Target, a DUF3870 domain-containing protein from Dethiosulfovibrionaceae: MNPTPEKLCVIGNARVKEGNPITHLYSSFFITFIVDSETGTILDAEASMTLDLTRRFVRDLLSGRSLADVDESLIQLISCCYLGSSQKAMCVAYRDAVKKYRAWRQGLIITE

Starting antibody Fv: VH: QITLKESGPTLVKPTQTLTLTCTFSGFSRVFIISKDSWIRQPPGKALEWLASINENDYEVYNPSLKSRLTVTKDTSKNQVVLTMTNMDPVDTATYYCARTIFPYDAYWGQGTLVTVSS VL: DIQMTQSPSSLSTSVGDRVTITCRASQDIRNYVAWYQQKPGKAPKLLIYDAKNLQSGVASRFSGSGSGTDFTFTISSLQPEDVATYFCQQEKLLLYTFGQGTKLEIK

Structure prediction before any mutation:
């Protein structure tokens, strides 16, 4: 039996389907999460953004939170306090990462 | 004026538990991203980070000391408290508290020397 | 753990000289490096954040550079008030590590 890895790399995409105009609008956005495999704690995060300051904001906002469940207070915080064009994409990417981590915890195969 | 002040005992016997309190004053805003940290410095030696607690109450500990450390926050008193168990003479150091606020602000207390001896 | 190896451990030079201090990280830490100045009996003071950005109110003779694993701190023209110990500091994966420090003295 293979040992459980200490850390996971989870990529949250803002896109769920190809070819949809809304999906295409988000197609260039994702967040890479490094998480503790047992707890889902976010140890590091990096968004697909061009400015270092914005990437650092995203890292510091997400670090210490968990992918174990969707934290609605984080969603609310992004909605009220991140005033940029990628606001909704961040929320979608975060929810996608939570979904992938939970599926991995259940032993499901992640295909997207 | 913004200040951070460490308080607690200056002399501790080996095996005792150290409790240090950092009191913050002069901060007038609620911060979305901030971190409160404890750092120590043995005389003439390097700084060593001990623990941090962020605005979401997430606690992070130095892995080599994690079993001995607890950090807590009392927002109503503007305080952060460090507890360190099983003190040893090698733990003699100046203990600092610090607050960092995104993107660039860093504030340090003046530090308190804690001596561990019989 | 990420280790920060700082060199030299001490340096003695003259007013007006260029001072260079280096830090090497055991892993890639991108630009997540800060540089601190600490005078005897005082708390550390932040000089440089994100490897190269000067903190507000800090003299322009101080600068930083580097990315990845190798980082450099420079004082372009040493002044008497710059006598201190200098530390690099990194943060990655929520953990902080300080370099061993460089004690700077004037001949």
């Amino acid at each position: 039996m293979n040992p459980t890895p200490e850390k996971l790399c989870v990529i949250g995409n803002a896109r769920v389907k190809e070819g949809n105009p809304i999906t295409h609008l988000y197609s260039s956005f994702f967040i890479t999460f490094i998480v503790d495999s047992e707890t889902g704690t976010i140890l590091d995060a990096e968004a697909s953004m061009t400015l270092d300051l914005t990437r650092r904001f995203v890292r510091d906002l997400l670090s210490g939170r968990s992918l174990a469940d969707v934290d609605e207070s984080l969603i609310q915080l992004i909605s009220c306090c991140y005033l940029g064009s990628s606001q909704k994409a961040m929320c979608v990417a975060y929810r996608d990462a939570v979904k992938k981590y939970r599926a991995w915890r259940q032993g499901l195969i992640i295909t997207e | 004026q913004i200040t951070l002040k460490e308080s607690g005992p200056t002399l501790v016997k080996p095996t005792q538990t150290l409790t240090l309190t950092c009191t913050f004053s002069g901060f007038s805003r609620v911060f979305i991203i901030s971190k409160d940290s404890w750092i120590r410095q043995p005389p003439g030696k390097a700084l060593e980070w001990l623990a941090s607690i962020n605005e979401n109450d997430y606690e992070v500990y130095n892995p080599s000391l994690k079993s001995r450390l607890t950090v807590t926050k009392d927002t109503s008193k503007n305080q952060v408290v460090l507890t360190m168990t099983n003190m040893d003479p090698v733990d003699t150091a100046t203990y600092y508290c610090a607050r960092t606020i995104f993107p660039y602000d860093a504030y340090w207390g003046q530090g308190t020397l804690v001596t561990v001896s019989s | 753990d990420i280790q920060m190896t700082q060199s030299p451990s001490s340096l003695s030079t003259s007013v007006g000289d260029r001072v260079t201090i280096t830090c090497r990280a055991s892993q890639d830490i991108r630009n997540y490096v800060a540089w601190y100045q600490q005078k005897p009996g005082k708390a550390p003071k932040l000089l440089i954040y994100d490897a190269k950005n000067l903190q507000s109110g800090v003299a322009s003779r101080f600068s930083g550079s580097g990315s990845g694993t190798d980082f450099t701190f420079t004082i372009s023209s040493l002044q008497p008030e710059d006598v201190a110990t200098y530390f690099c500091q990194q943060e990655k994966l929520l953990l902080y590590t300080f370099g061993q420090g460089t004690k700077l003295e004037i001949k």

The site comprised a target helix bearing hydrophobic Leu53, Phe57 and Leu61 and charged Arg56, Arg59 and Asp60, the following Ser63–Arg65 loop, a strand spanning Thr41–Glu46, and helical Leu77 and Cys81. Binder residues are marked heavy or light, and unmarked residues are the target's. Numbering is sequential along each chain.

All structures and outcomes were predicted computationally, and none was checked by experiment. Each step altered the best design so far, termed the reference, and was compared with it.

Step 1 introduced heavy p.Pro103Ser/light p.Arg30Pro. The CDR-H3 proline had hydrogen-bonded through its backbone to Arg56, and the CDR-L1 arginine had formed a salt bridge with Glu46. With these changes, the binder was expected to bind much as before, and the reference stood. Heavy Ser103 only grazed Arg56, Arg59 and Asp60, while light Pro30 had no stable partner. Light Tyr32 gained packing against Asp44, and light Leu94 lost Ser63. The two polar links were perhaps dispensable, or their loss was offset.

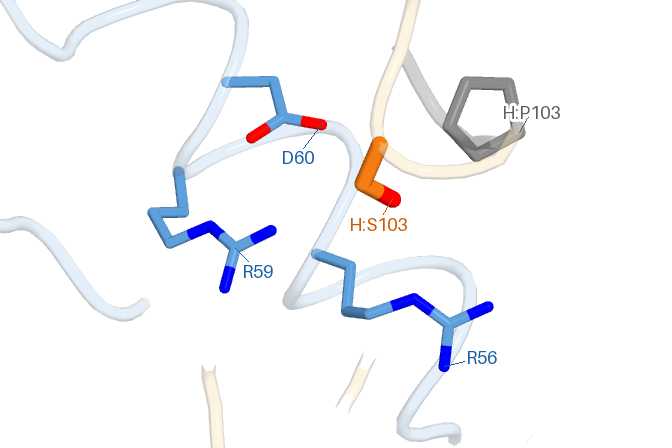
Heavy p.Pro103Ser (old side chain gray, new orange) beside target Arg56, Arg59 and Asp60 (blue), with the old binder overlaid on the new pose. Throughout, dashed lines are the polar contacts of just the one model drawn; the text follows the consensus of the predictions, so the two can differ.

Step 2 made light p.Asp50Trp in CDR-L2, where the aspartate had rested against Arg56 in a salt bridge. The change was predicted to be inconsequential and was not kept. The tryptophan lay against Asp52, Leu53 and Arg56, so its broad ring may have recovered through packing what was lost in charge pairing.

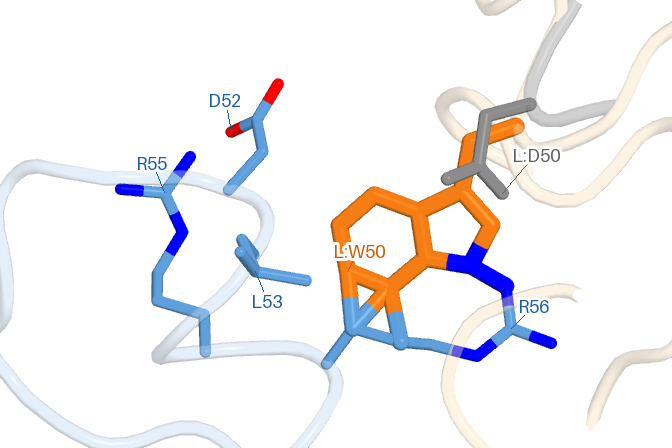
Light p.Asp50Trp with target Asp52, Leu53, Arg55 and Arg56.

Step 3 applied heavy p.Phe102Leu/light p.Tyr32Asn. The CDR-H3 phenylalanine had covered Leu53, Arg56 and Phe57, and the CDR-L1 tyrosine had leaned on Arg59. Under these changes, predicted affinity fell sharply, and both were discarded. The binder could not be placed reliably. Aromatic faces suit both hydrophobic patches and flat arginine groups, which smaller residues may have covered poorly, but the loss could not be assigned to either position.

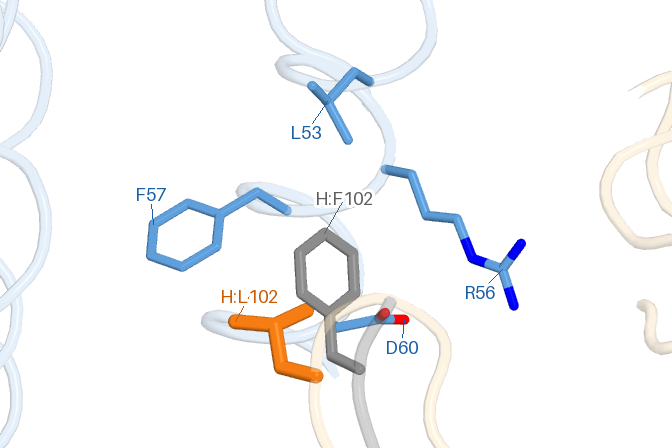
Heavy p.Phe102Leu with target Leu53, Arg56, Phe57 and Asp60.

Step 4 introduced heavy p.Pro103Asn/light p.Leu93Ile, replacing the proline bonded to Arg56 and a CDR-L3 leucine that touched Leu43. With this pair, the binder was expected to bind less avidly, and the reference stood. Its pose was uncertain. Since serine had been tolerated at heavy 103, a poor fit of the β-branched isoleucine was plausible, although asparagine could also have been responsible.

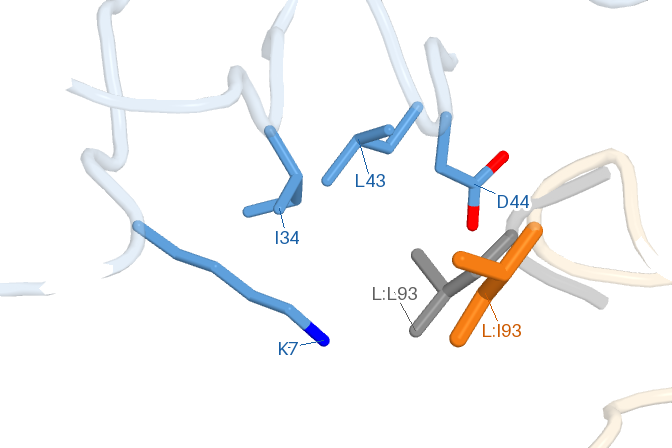
Light p.Leu93Ile with target Lys7, Ile34, Leu43 and Asp44.

Step 5 made heavy p.Ile33Tyr/light p.Leu94Asn. The CDR-H1 isoleucine had sat against Phe57, Asp60 and Leu61, and the CDR-L3 leucine against Leu43 and Ser63. The computed verdict was strongly detrimental, and the pair was dropped. No dependable pose emerged. Tyrosine may have crowded the helix, or polar asparagine may have been a poor neighbor for Leu43.

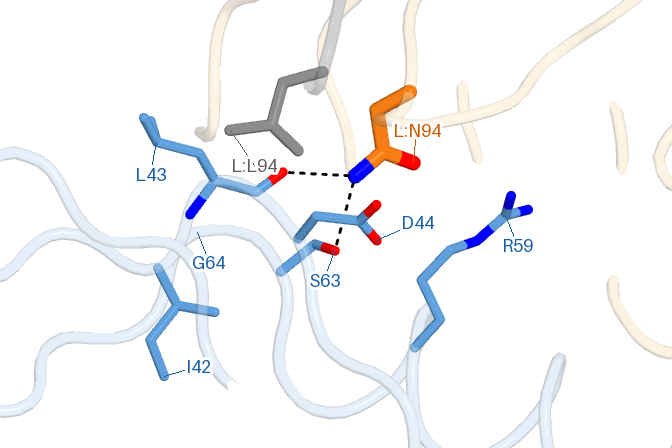
Light p.Leu94Asn with target Ile42, Leu43, Asp44, Arg59, Ser63 and Gly64.

Step 6 applied heavy p.Ala106Asp to a CDR-H3 residue with no persistent target contact. Modelled affinity held steady, and the reference was unchanged. The aspartate also stayed clear of the target, which probably explained why the added charge mattered little.

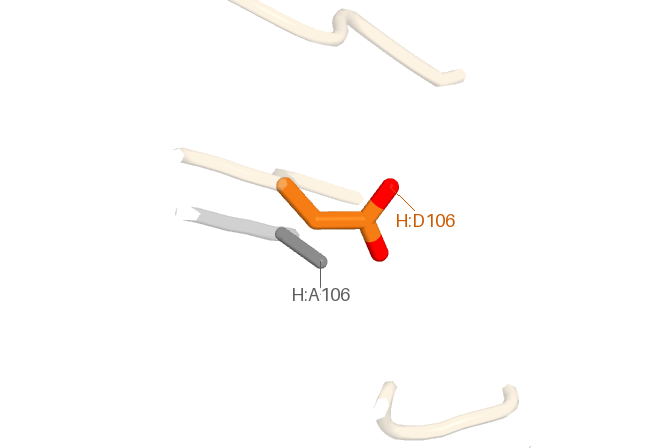
Heavy p.Ala106Asp, with no target residue near enough to draw.

Step 7 introduced heavy p.Val60Ser/light p.Glu91Asp. The CDR-H2 valine had no regular target partner, whereas the CDR-L3 glutamate had formed a salt bridge with Arg59. With these changes, the binder was predicted to bind more avidly and became the reference. Light Asp91 kept the bridge and added a hydrogen bond from its backbone to Arg59, and heavy Ile32 gained contact with Phe57. The shorter acid may have let the loop settle closer to the arginine. Heavy Ser60 made no lasting contact, though an indirect contribution remained possible.

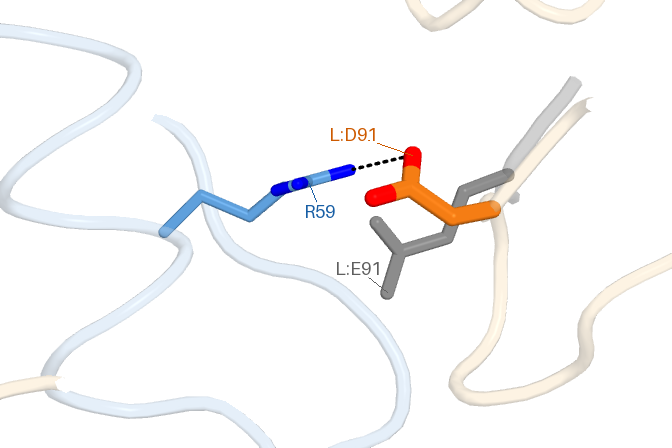
Light p.Glu91Asp with target Arg59.

Step 8 made heavy p.Tyr58Thr/light p.Leu94Arg. The CDR-H2 tyrosine had lain over Thr41 and Gly64, and the leucine against Leu43, Ser63 and Gly64. The pair was predicted to be highly detrimental and was rejected. The complex could not be modelled with confidence. Threonine may have been too short to replace the ring, or arginine too long and charged for the Leu43 surface.

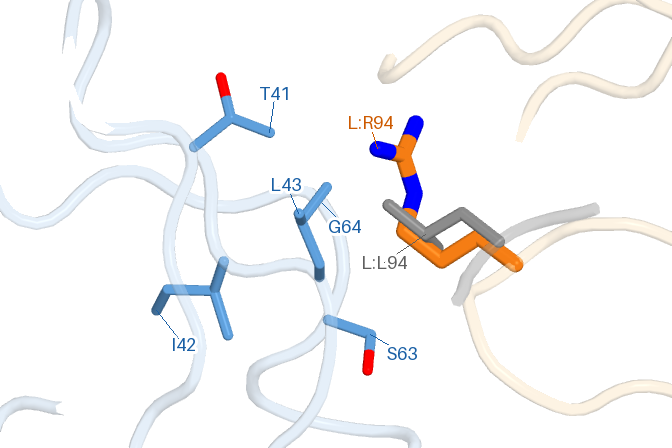
Light p.Leu94Arg with target Thr41, Ile42, Leu43, Ser63 and Gly64.

Step 9 applied light p.Lys92Tyr in CDR-L3, where the lysine had only brushed Asp44 and Arg59. Under this change, predicted affinity rose, and the variant became the reference. The tyrosine both packed against Asp44 and hydrogen-bonded to it. Its rigid ring probably presented a donor to the carboxylate more steadily than the flexible lysine had.

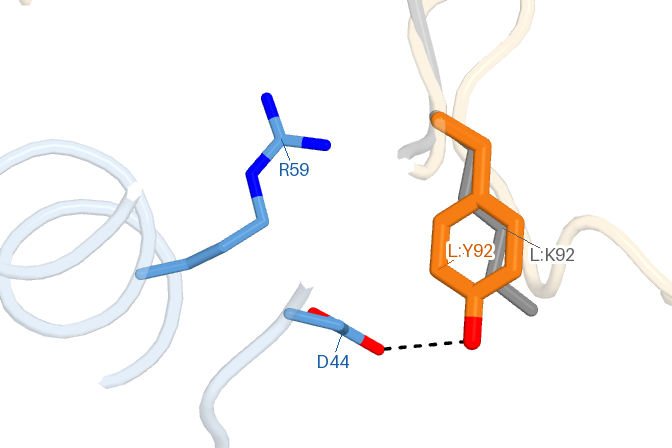
Light p.Lys92Tyr with target Asp44 and Arg59.

Step 10 introduced heavy p.Thr100Arg/light p.Ile29Val at CDR-H3 and CDR-L1 positions lacking stable target contacts. The resulting binder was expected to bind less avidly and was set aside. Neither new residue engaged the target, but light Asp91 lost both bonds to Arg59 and light Leu94 lost Gly64. A new hydrogen bond from light Tyr32 to Asp44 and packing of light Tyr49 against Arg56 apparently did not compensate. One or both changes may have shifted neighboring loops.

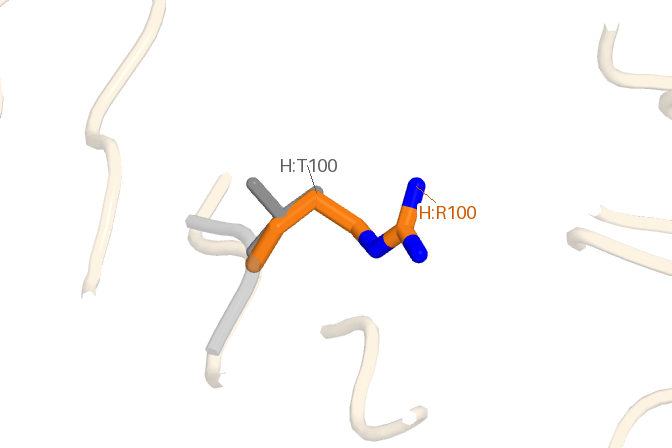
Heavy p.Thr100Arg, with no target residue near enough to draw.

Step 11 made light p.Asp91Glu/light p.Tyr92Lys, returning the partners of Arg59 and Asp44 to their starting identities. The computed verdict was detrimental, and the reference stood. Light Glu91 now had no stable contact, and light Lys92 only skimmed Asp44. Light Tyr32 engaged Asp44 and light Tyr49 met Arg56, while light Leu94 lost Gly64. Weaker anchoring of CDR-L3 was the likely cause, consistent with steps 7 and 9.

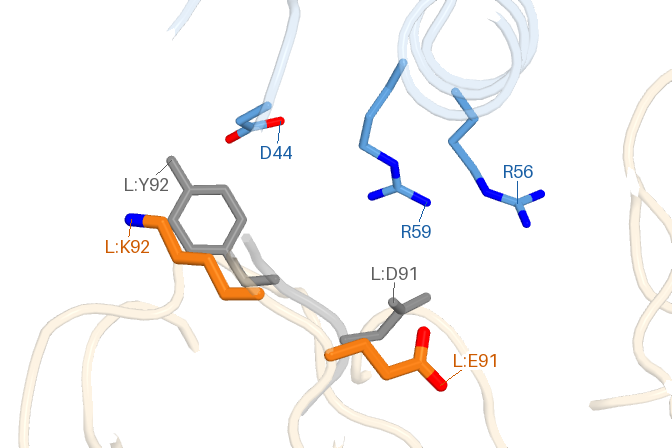
Light p.Asp91Glu/light p.Tyr92Lys with target Asp44, Arg56 and Arg59.

Step 12 applied light p.Leu94Ile to the leucine touching Leu43, Ser63 and Gly64. Under this change, modelled affinity went down, and leucine was retained. Isoleucine still reached Leu43 and Ser63 but not Gly64. Because the two residues are hydrophobic isomers, the result suggested that side-chain shape mattered here.

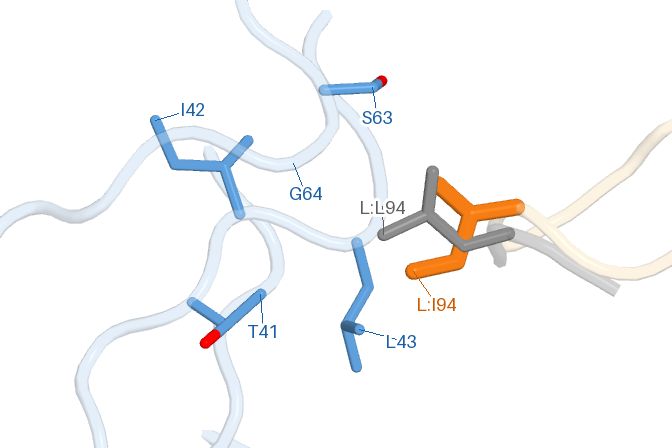
Light p.Leu94Ile with target Thr41, Ile42, Leu43, Ser63 and Gly64.

Step 13 introduced heavy p.Glu55Gln/light p.Tyr92Arg. The CDR-H2 glutamate had made marginal contact with Asp60 and Arg65, and the tyrosine had bonded to Asp44. With this pair, the binder was predicted to bind more avidly and became the reference. Heavy Gln55 hydrogen-bonded to the Asp60 backbone, and light Arg92 lay against Asp44 in a salt bridge. Heavy Asn54 gained a hydrogen bond to the Ser63 backbone, and heavy Asn56 bonded to the Leu61 backbone and Arg65, although heavy Phe102 lost Asp60 and light Leu94 lost Gly64. The amide may have supplied a donor while relieving repulsion from Asp60, and arginine complemented the acidic strand, but their contributions were not separated.

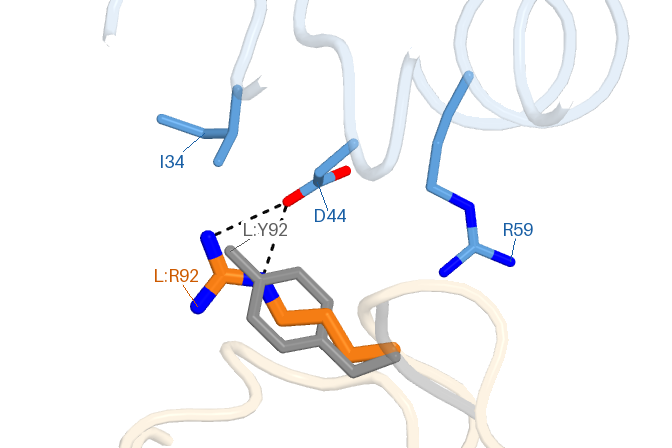
Light p.Tyr92Arg with target Ile34, Asp44 and Arg59.

Step 14 made light p.Val33Leu at a CDR-L1 position with no sustained target contact. The change was computed to be inconsequential and was not carried forward. Leucine likewise found no target partner, and its extra bulk seemed to be accommodated.

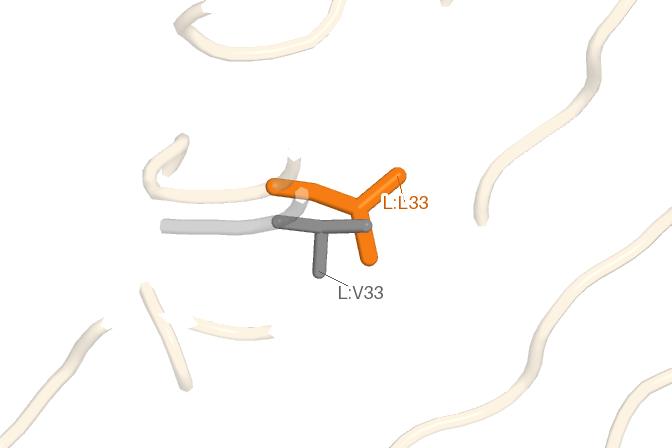
Light p.Val33Leu, with no target residue near enough to draw.

Step 15 applied heavy p.Ile32Glu/light p.Leu93Tyr. The CDR-H1 isoleucine had touched Leu77 and Cys81, and the leucine Leu43. Predicted affinity stayed about level, and the reference stood. The glutamate disengaged, whereas the tyrosine spread across Lys7, Ile34, Leu43 and Asp44. Heavy Phe31 took up contact with Leu77, and light Tyr32 with Asp44. These gains may have balanced the lost hydrophobic packing.

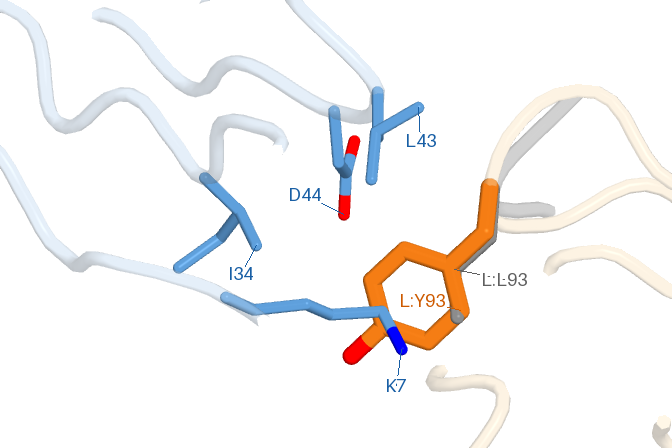
Light p.Leu93Tyr with target Lys7, Ile34, Leu43 and Asp44.

Step 16 introduced heavy p.Asn56Ser/light p.Arg92Lys. The CDR-H2 asparagine had hydrogen-bonded to Arg65 and the backbones of Leu61 and Ser63, and the arginine had paired with Asp44. With these changes, the binder was expected to bind less avidly, and neither was kept. Heavy Ser56 retained only packing against Arg65, and light Lys92 scarcely reached Asp44 and Arg59, though light Leu94 regained Gly64. Serine was probably too short to sustain the network, and lysine's charge alone did not appear to replace arginine's forked donor group.

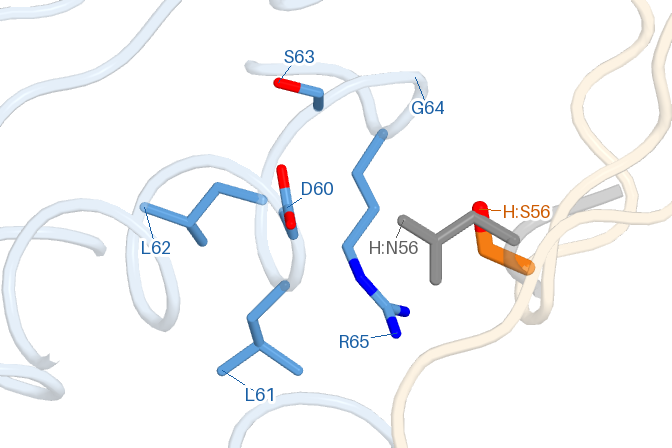
Heavy p.Asn56Ser with target Asp60 through Arg65.

The best design overall was that of step 13: VH: QITLKESGPTLVKPTQTLTLTCTFSGFSRVFIISKDSWIRQPPGKALEWLASINQNDYESYNPSLKSRLTVTKDTSKNQVVLTMTNMDPVDTATYYCARTIFPYDAYWGQGTLVTVSS VL: DIQMTQSPSSLSTSVGDRVTITCRASQDIRNYVAWYQQKPGKAPKLLIYDAKNLQSGVASRFSGSGSGTDFTFTISSLQPEDVATYFCQQDRLLLYTFGQGTKLEIK

It differed from the start by heavy p.Glu55Gln/heavy p.Val60Ser/light p.Glu91Asp/light p.Lys92Arg and was predicted to bind far better, with moderate confidence in the modelled interface.

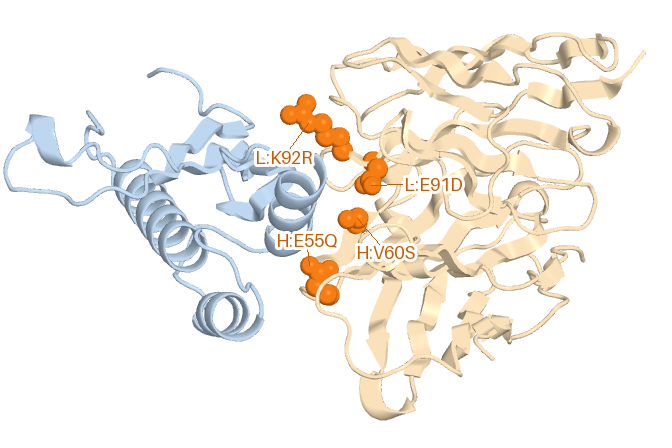
The final complex, with the target pale blue, the binder pale orange and side chains differing from the start as orange spheres.

Taken together, the predictions favored matched charges in CDR-L3: a short acid at light 91 for Arg59, and arginine at light 92 for Asp44, where tyrosine also outperformed lysine. They favored neutral amides at heavy 54–56, bonding to the target backbone between Asp60 and Ser63 and to Arg65. Packing was carried by aromatic heavy Phe102 and light Tyr32 on the helix, heavy Tyr58 over Thr41 and Gly64, aliphatic heavy Ile33 against Phe57 and Leu61, and light Leu94 against Leu43, although only the last was changed in isolation. Light 30, light 50 and heavy 32 appeared more tolerant, and results at light 93 and heavy 103 were mixed. The predictions argued against shrinking the aromatics or heavy Asn56, enlarging heavy Ile33, replacing light Leu94 even with isoleucine, and making changes behind the interface that disturbed the pairing with Arg59.